Client: A phenylalanine sits on a helix in this site, among aliphatic, polar and charged neighbors. The target is a phage head-tail adapter protein, possibly one domain of it.

Target sequence: MIQDFFCNTIKLLKREELVSYQDGIPKKTYKETTKEVPCRVGKLNLKDFKDLQFLSKIADVDILTRKLFTSAECPLEVKDQLIWEGKTYKVIYVYEAQAKAGVHHKRSFIQLVE

Starting minibinder, 84 residues: SELDEVLRRIDESTSPDEVHDLLADLVALLIYAFKKGSLSRYEIIEIARFGVRKYESVSSDEEAVREVRDFFPVFLVNIFVLHN

The two are predicted to dock like this:
Amino acid sequence: MIQDFFCNTIKLLKREELVSYQDGIPKKTYKETTKEVPCRVGKLNLKDFKDLQFLSKIADVDILTRKLFTSAECPLEVKDQLIWEGKTYKVIYVYEAQAKAGVHHKRSFIQLVE
Amino acid sequence: SELDEVLRRIDESTSPDEVHDLLADLVALLIYAFKKGSLSRYEIIEIARFGVRKYESVSSDEEAVREVRDFFPVFLVNIFVLHN
Repeated sequence: MIQDFFCNTIKLLKREELVSYQDGIPKKTYKETTKEVPCRVGKLNLKDFKDLQFLSKIADVDILTRKLFTSAECPLEVKDQLIWEGKTYKVIYVYEAQAKAGVHHKRSFIQLVE
Repeated sequence: SELDEVLRRIDESTSPDEVHDLLADLVALLIYAFKKGSLSRYEIIEIARFGVRKYESVSSDEEAVREVRDFFPVFLVNIFVLHN
């Protein structure tokens, strides 16, 4: 199962929109939440760089960029931030892909935020 | 430097899998060197060529060799074009 592959955990930071009403007028506010997500974090290989070239994203990466595998249901999006091993990363790209045994998942690229 | 260390490891290895992994490190370091201006375009091209030739020398997998050989010219165009 793809979940057996997920041997790591990240803290995904999400900003959620909340709508309330004041005098019948909708007001938008934002709430930051943290969700712990099972995942696999790995170092980029040459095939990952090939994919980044195809997407015209290769100039955005460095030696500290990682790939991230999560379930397809994970609400991970480009520009989201996450914490892994006490460090903050930014999501620079998200793929939806099909793994061995046909399990749907997301493969993402994350970059360390200074 | 980290680039010098990666280049030394590439040069010393006889393992196709190890060289392939080191080529990924090399790509990341060349992107950094280009962005900082610490290497000229000529130096970047020659370093990439060295990495490809090393992989060609240790690998008998013709498909893998072709993929590596085809990757680097595209990579070089992408980083030099993005400079503009």

How do they meet?

Consultant: The binder's second and fourth helices lie against that phenylalanine, F49, and target residues including L46, Q53, I58 and I63. Every structure and outcome here is a computed prediction, untested by experiment.

Client: The first variant puts V27E, E67D and L82K into the binder. V27 rests against target F49, E67 grazes target K47, and L82 has no steady partner.

Consultant: This is predicted to impair binding severely, and no reliable pose emerges. A charge against the aromatic ring of target F49 is a plausible cause, though V27E is not isolated.

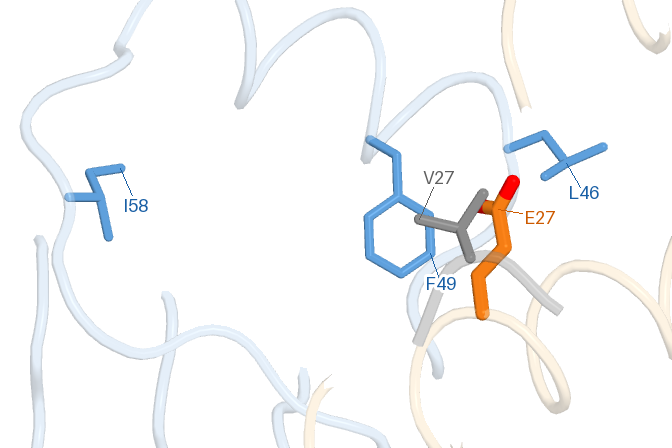
V27E near target L46, F49 and I58, with the old side chain gray, the new one orange and target residues blue. Only one of the repeated predictions is pictured each time, with dashes for its possible hydrogen bonds; the text follows the consensus of the predictions, so the two can differ.

Client: What about H20P, D25E and H83F? H20 touches target L46, D25 forms a salt bridge with target K43 and touches I63, and H83 has no lasting contact.

Consultant: Predicted binding is about the same. The salt bridge goes, P20 and E25 only brush target L46 and I63 respectively, and F83 meets target A59. Gains and losses may cancel.

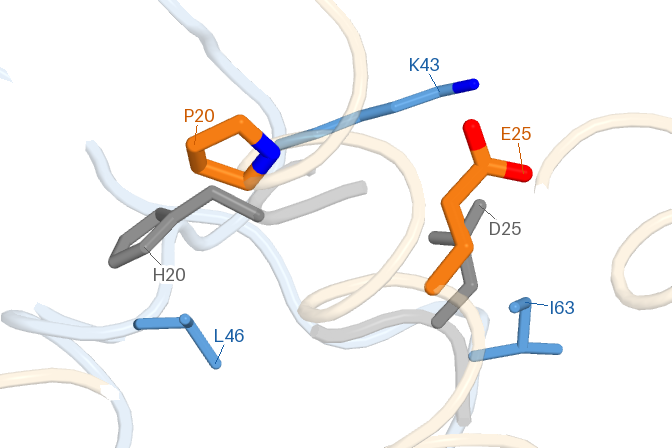
D25E and H20P with target K43, L46 and I63.

Client: Suppose D25E, at the K43 salt bridge, comes with L82Q, at the unengaged leucine.

Consultant: Modelled binding hardly moves. E25 has no steady partner, while Q82 reaches target A59. The bridge seems dispensable in this setting.

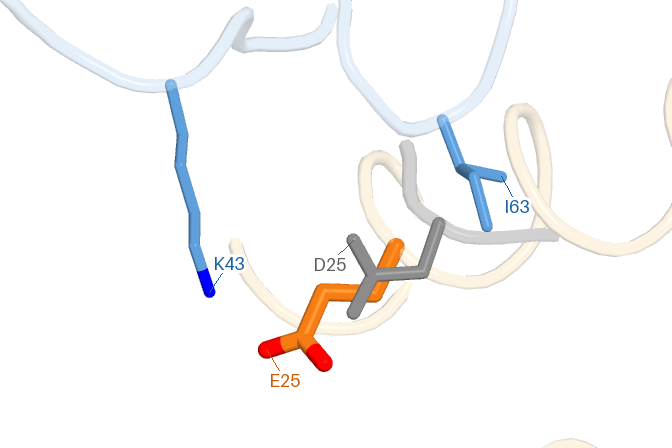
D25E beside target K43 and I63.

Client: And D25E with S38T, at a binder loop serine that makes no regular contact?

Consultant: Again binding is predicted to stay level, so the starting design stands. E25 grazes target I63 and T38 remains unengaged, which also suggests the bridge contributes little.

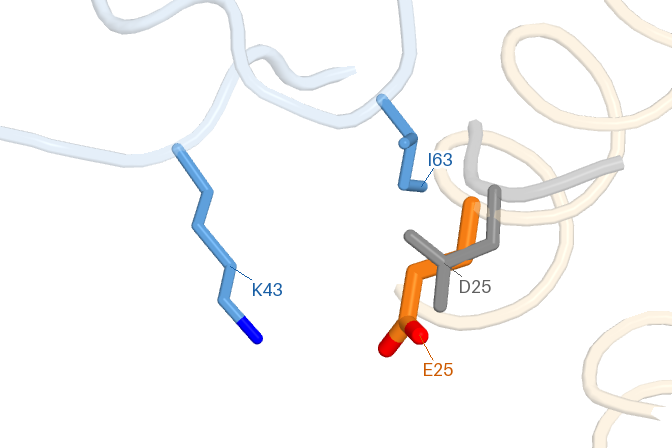
Target K43 and I63 around D25E.

Client: Next come A24M, A28E and K35W. A24 nestles against target N45, L46 and F49, A28 touches target I63, and K35 hydrogen-bonds to the backbone of target A59.

Consultant: They are expected to impair binding greatly, leaving no dependable pose. Both alanines lie close to the target, so larger side chains may hold the helix away, though any of these mutations could contribute.

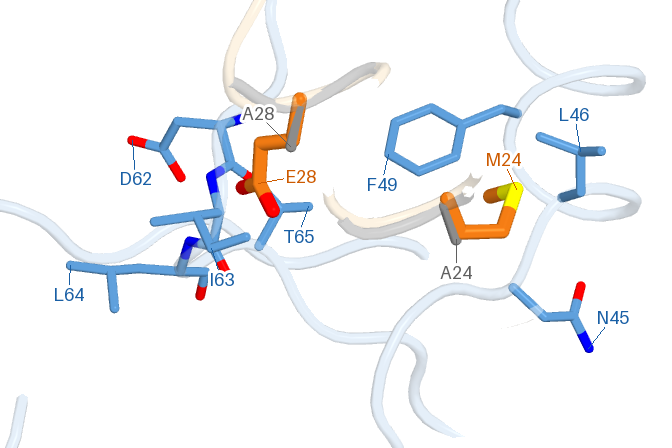
A24M and A28E laid onto the earlier design's pose, with target N45, L46, F49, D62, I63, L64 and T65.

Client: How about H20P with P73A? H20 leans on target L46, and P73, in the fourth helix, has no steady contact.

Consultant: This pair is predicted to improve binding greatly and becomes the best design so far. P20 only brushes target L46, A73 stays unengaged, and binder D25 leaves target I63. However, binder A28 gains a backbone-to-backbone hydrogen bond with I63, and binder I31 meets target F49 and V61. Proline disrupts helical hydrogen bonding, so replacing P73 may let the helices seat better. That fits the earlier neutral variant containing H20P, but neither mutation is isolated.

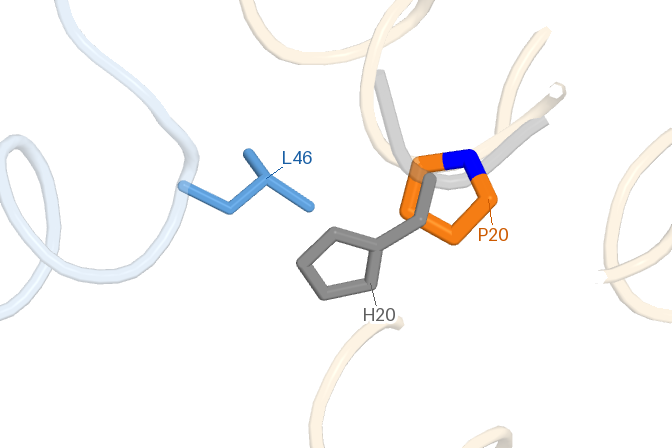
H20P beside target L46.

Client: Onto that design go A28G, L82Q and H83F. A28 now touches target F49, D62 and I63, L82 is unengaged, and H83 touches target A59.

Consultant: These are predicted to improve binding, and all three join the best design so far. G28 keeps the backbone bond to target I63, Q82 meets target S56, and F83 covers target I58 and A59. Binder N78 gains a hydrogen bond to target Q53, while binder I31 leaves target F49. Glycine may allow a closer approach and phenylalanine adds nonpolar surface, but the credit cannot be divided.

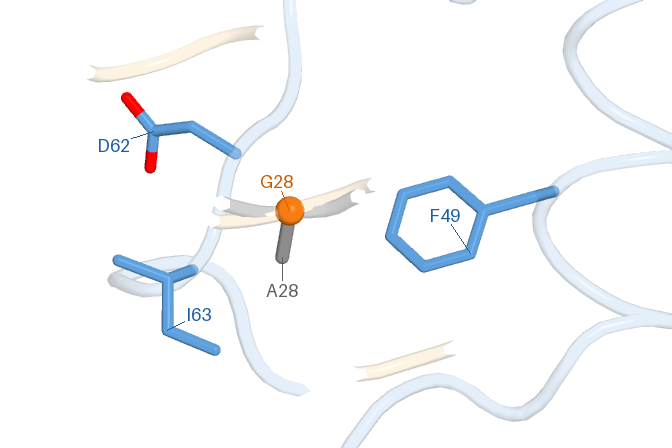
A28G with target F49, D62 and I63.

Client: What do L29M and Q82L do? L29 contacts target I63, and Q82 contacts target S56.

Consultant: They leave predicted binding essentially unchanged and are not kept. Each new side chain retains the old partner, suggesting some tolerance at both positions.

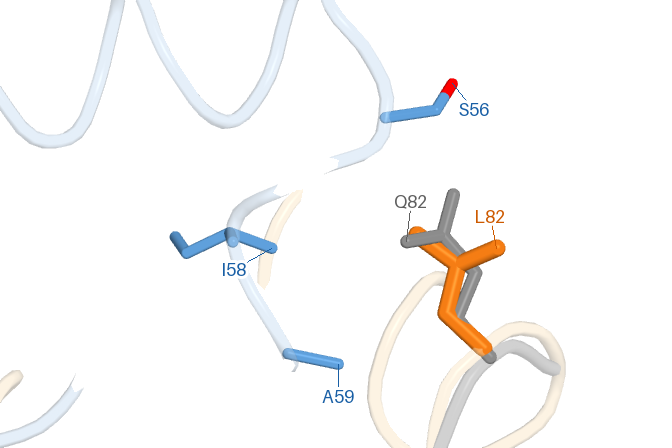
Q82L near target S56, I58 and A59.

Client: Consider P20N, A24R and V68T. P20 and V68 graze target L46, while A24 fits against target N45, L46 and F49.

Consultant: The prediction is strongly impaired binding. R24 touches target L44 and N45 and brings its positive charge near target K43. N20 still grazes L46, T68 disengages, and binder F71 loses a backbone hydrogen bond to target Q53. Bulk and repulsion at position 24 are the likeliest explanation.

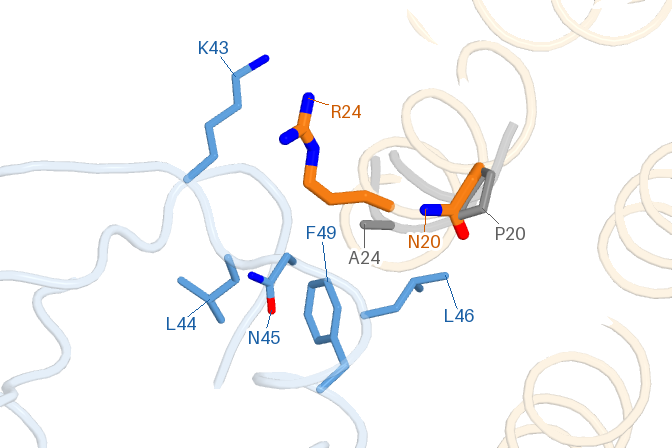
A24R and P20N with target K43, L44, N45, L46 and F49.

Client: And K35I with F83L? K35 bonds to the backbone of target A59 and now forms a salt bridge with target D62. F83 lies on target I58 and A59.

Consultant: Together they are predicted to impair binding sharply. I35 merely brushes A59, L83 keeps only A59, and binder Y32 loses target I63. Isoleucine can supply neither the charge nor the side-chain hydrogen bond of lysine, which probably matters.

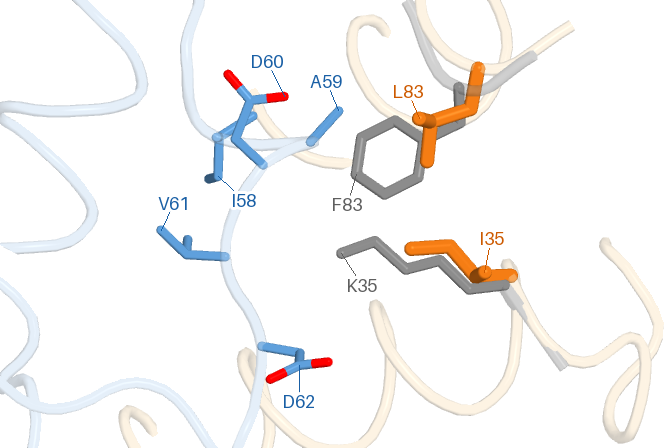
K35I and F83L with target I58, A59, D60, V61 and D62.

Client: Take G28L, Y32K and N78Q. G28 has its backbone bond to target I63, Y32 spans target D62, I63 and L64, and N78 bonds to target Q53.

Consultant: Expect heavily impaired binding. L28 touches target F49, D62 and I63 but loses the backbone bond, and K32 disengages, though Q78 bonds to the Q53 backbone. Binder L29 leaves target I63, and binder I31 and K35 lose D62. The leucine may wedge the helix away from this target loop just as the tyrosine's support disappears.

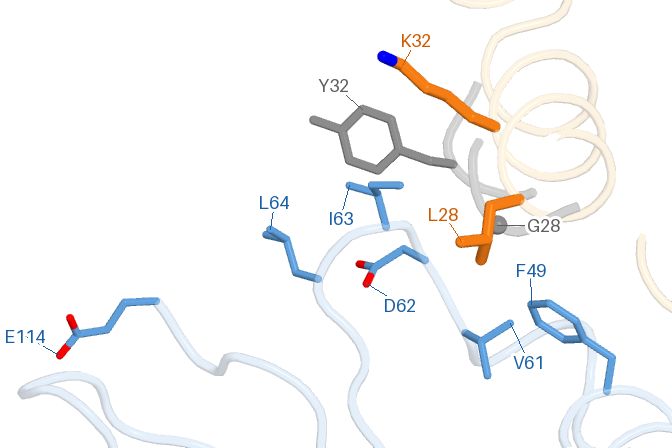
G28L and Y32K with target F49, V61, D62, I63, L64 and E114.

Client: What of D25Q, V27A and K35D? D25 pairs with target K43, V27 touches target F49, and K35 holds target A59 and D62.

Consultant: Binding is predicted to be badly impaired, with no trustworthy pose. Aspartate at 35 could repel target D62, and alanine at 27 would offer F49 less surface.

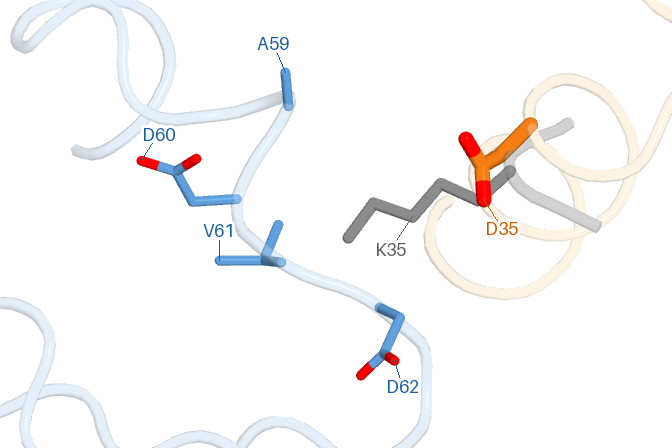
K35D with target A59, D60, V61 and D62.

Client: Now Y32L, F71I and V74I. Y32 covers target D62, I63 and L64. F71 reaches target L46, F49, K50, Q53 and I58, and V74 touches Q53.

Consultant: Computed binding is comparable, so the best design so far stays. L32 and I74 keep their partners, and I71 retains L46, K50 and the backbone bond to Q53. Binder E67 gains a salt bridge with target K50, while binder F75 and N78 lose target I58 and Q53 respectively. Aliphatic side chains seem able to stand in for these rings, perhaps helped by the new bridge.

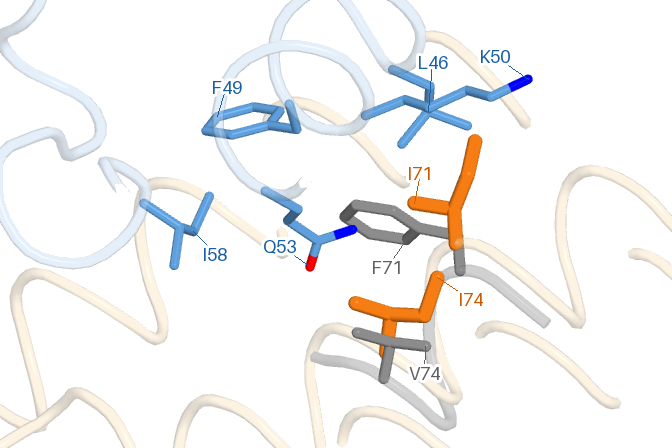
F71I and V74I with target L46, F49, K50, Q53 and I58.

Client: How do E2A, L23S and F83Y fare? E2 skims target I63, L23 touches target L46, and F83 covers target I58 and A59.

Consultant: They are predicted to impair binding substantially. A2 disengages, S23 still touches L46, and Y83 only grazes A59. Binder I31 regains target F49, and binder N78 loses its bond to target Q53. These shifts do not clearly explain so large an effect. Serine may weaken the helix or its nonpolar packing.

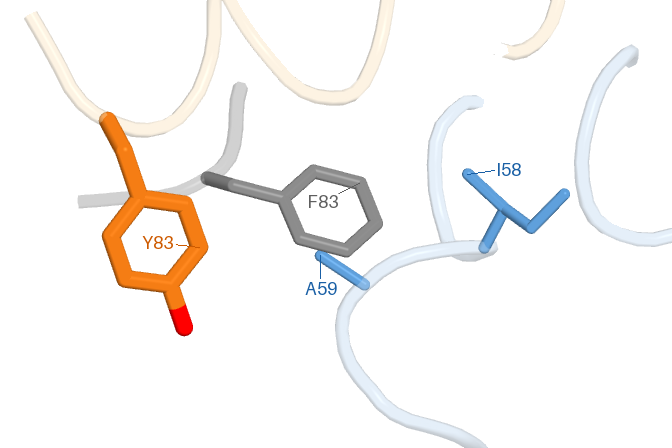
F83Y beside target I58 and A59.

Client: Then D25E, G28A and Y32H? D25 pairs with target K43, G28 bonds to target I63, and Y32 lies along target D62 to L64.

Consultant: Modelled binding is greatly impaired. E25 barely reaches K43, A28 touches I63 without the backbone bond, and H32 disengages. Binder I31 and K35 lose target D62, and binder F71 loses its bond to target Q53. Earlier variants tolerate D25E, and alanine at 28 can make that backbone bond, so suspicion falls on Y32H or the combination.

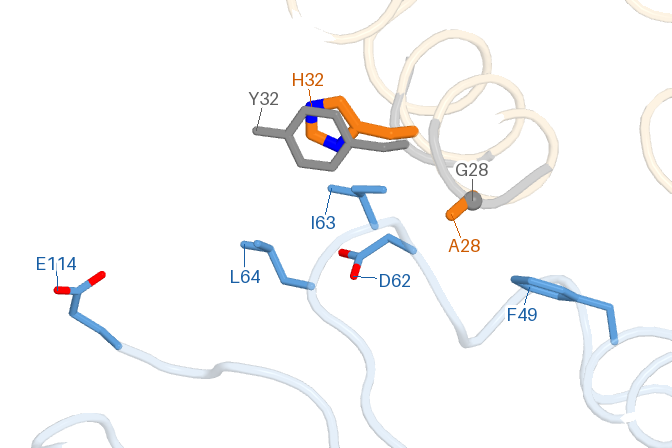
G28A and Y32H with target F49, D62, I63, L64 and E114.

Client: Another variant carries I31Y, F71N and V74T. I31 contacts target I58 and D62, F71 spans the patch around target F49, and V74 meets target Q53.

Consultant: It is predicted to impair binding severely, and its placement is uncertain. Polar residues at 71 and 74 may give up nonpolar packing, while tyrosine at 31 may crowd the interface.

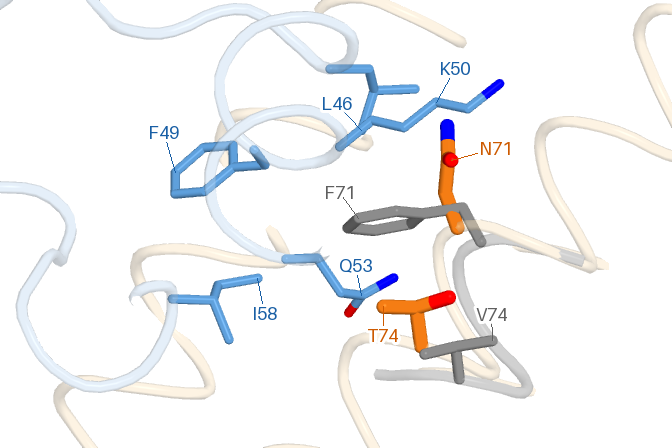
F71N and V74T laid onto the earlier design's pose, with target L46, F49, K50, Q53 and I58.

Client: What about K35E and F83V? The lysine engages target A59 and D62, the phenylalanine target I58 and A59.

Consultant: A large impairment of binding is predicted, without a credible pose. Glutamate would face the like charge of target D62. Every variant replacing K35 fares poorly, although each carries other mutations.

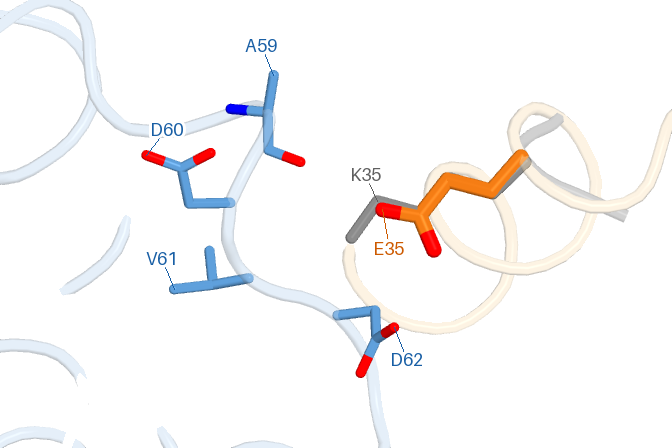
K35E laid onto the earlier design's pose, with target A59, D60, V61 and D62.

Client: And E2K with V27K? E2 brushes target I63, and V27 sits against target F49.

Consultant: These are expected to impair binding drastically, and no pose is convincing. Variants with either charge at 27 fare alike, suggesting that F49 prefers a nonpolar neighbor.

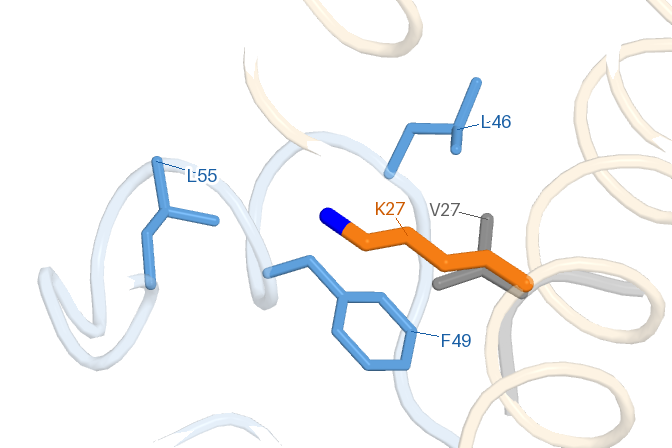
V27K near target L46, F49 and L55.

Client: Consider V74G, Q82N and F83N. V74 touches target Q53, Q82 target S56, and F83 target I58 and A59.

Consultant: Predicted binding holds about steady, and the variant is not kept. G74 and N83 only graze Q53 and A59, and N82 disengages. Binder N78 loses its bond to target Q53, while binder I31 regains target F49. This end of the binder appears forgiving, so the earlier losses involving position 83 may owe more to the accompanying mutations.

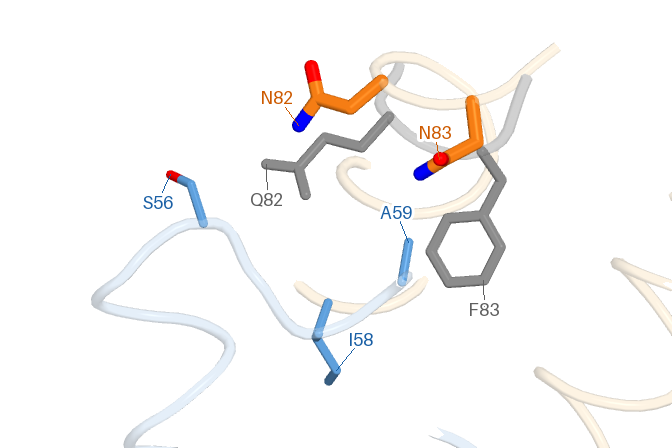
F83N and Q82N with target S56, I58 and A59.

Client: Which design is best overall?

Consultant: The one carrying H20P, A28G, P73A, L82Q and H83F. It is predicted to bind far better than the start, with a confidently modelled interface.

Final sequence: SELDEVLRRIDESTSPDEVPDLLADLVGLLIYAFKKGSLSRYEIIEIARFGVRKYESVSSDEEAVREVRDFFAVFLVNIFVQFN

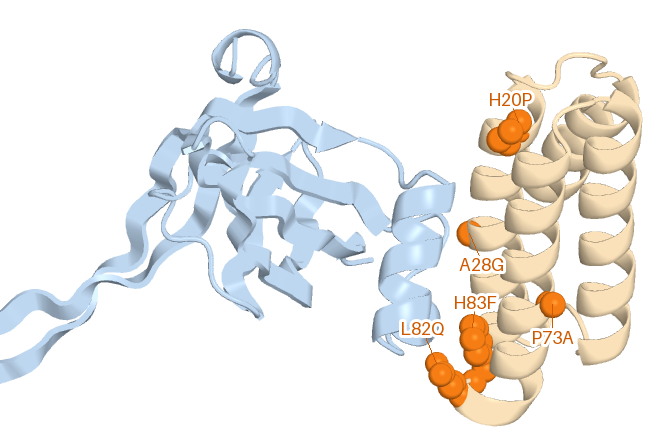
The final complex, with the target pale blue, the binder pale orange and side chains that differ from the start as orange spheres.

Client: So what does this target want from a binder?

Consultant: The predictions favor a second helix lying close against target F49 and the loop around target D62 and I63. Because mutations come in groups, each preference is an inference. On the binder, they favor small residues at 24 and 28, with the backbone of 28 bonded to target I63. They also favor nonpolar side chains at 23, 27 and 31, tyrosine or leucine at 32, and lysine at 35 to meet target A59 and D62.

On the fourth helix, they favor phenylalanine or isoleucine at 71, and probably alanine over proline at 73. Binder positions 25, 29, 74, 82 and 83 look more permissive. The predictions argue against bulk at 24 or 28, charge at 27, lysine or histidine at 32, small polar residues at 23 or 71, and replacing K35, particularly with an acid that would face target D62.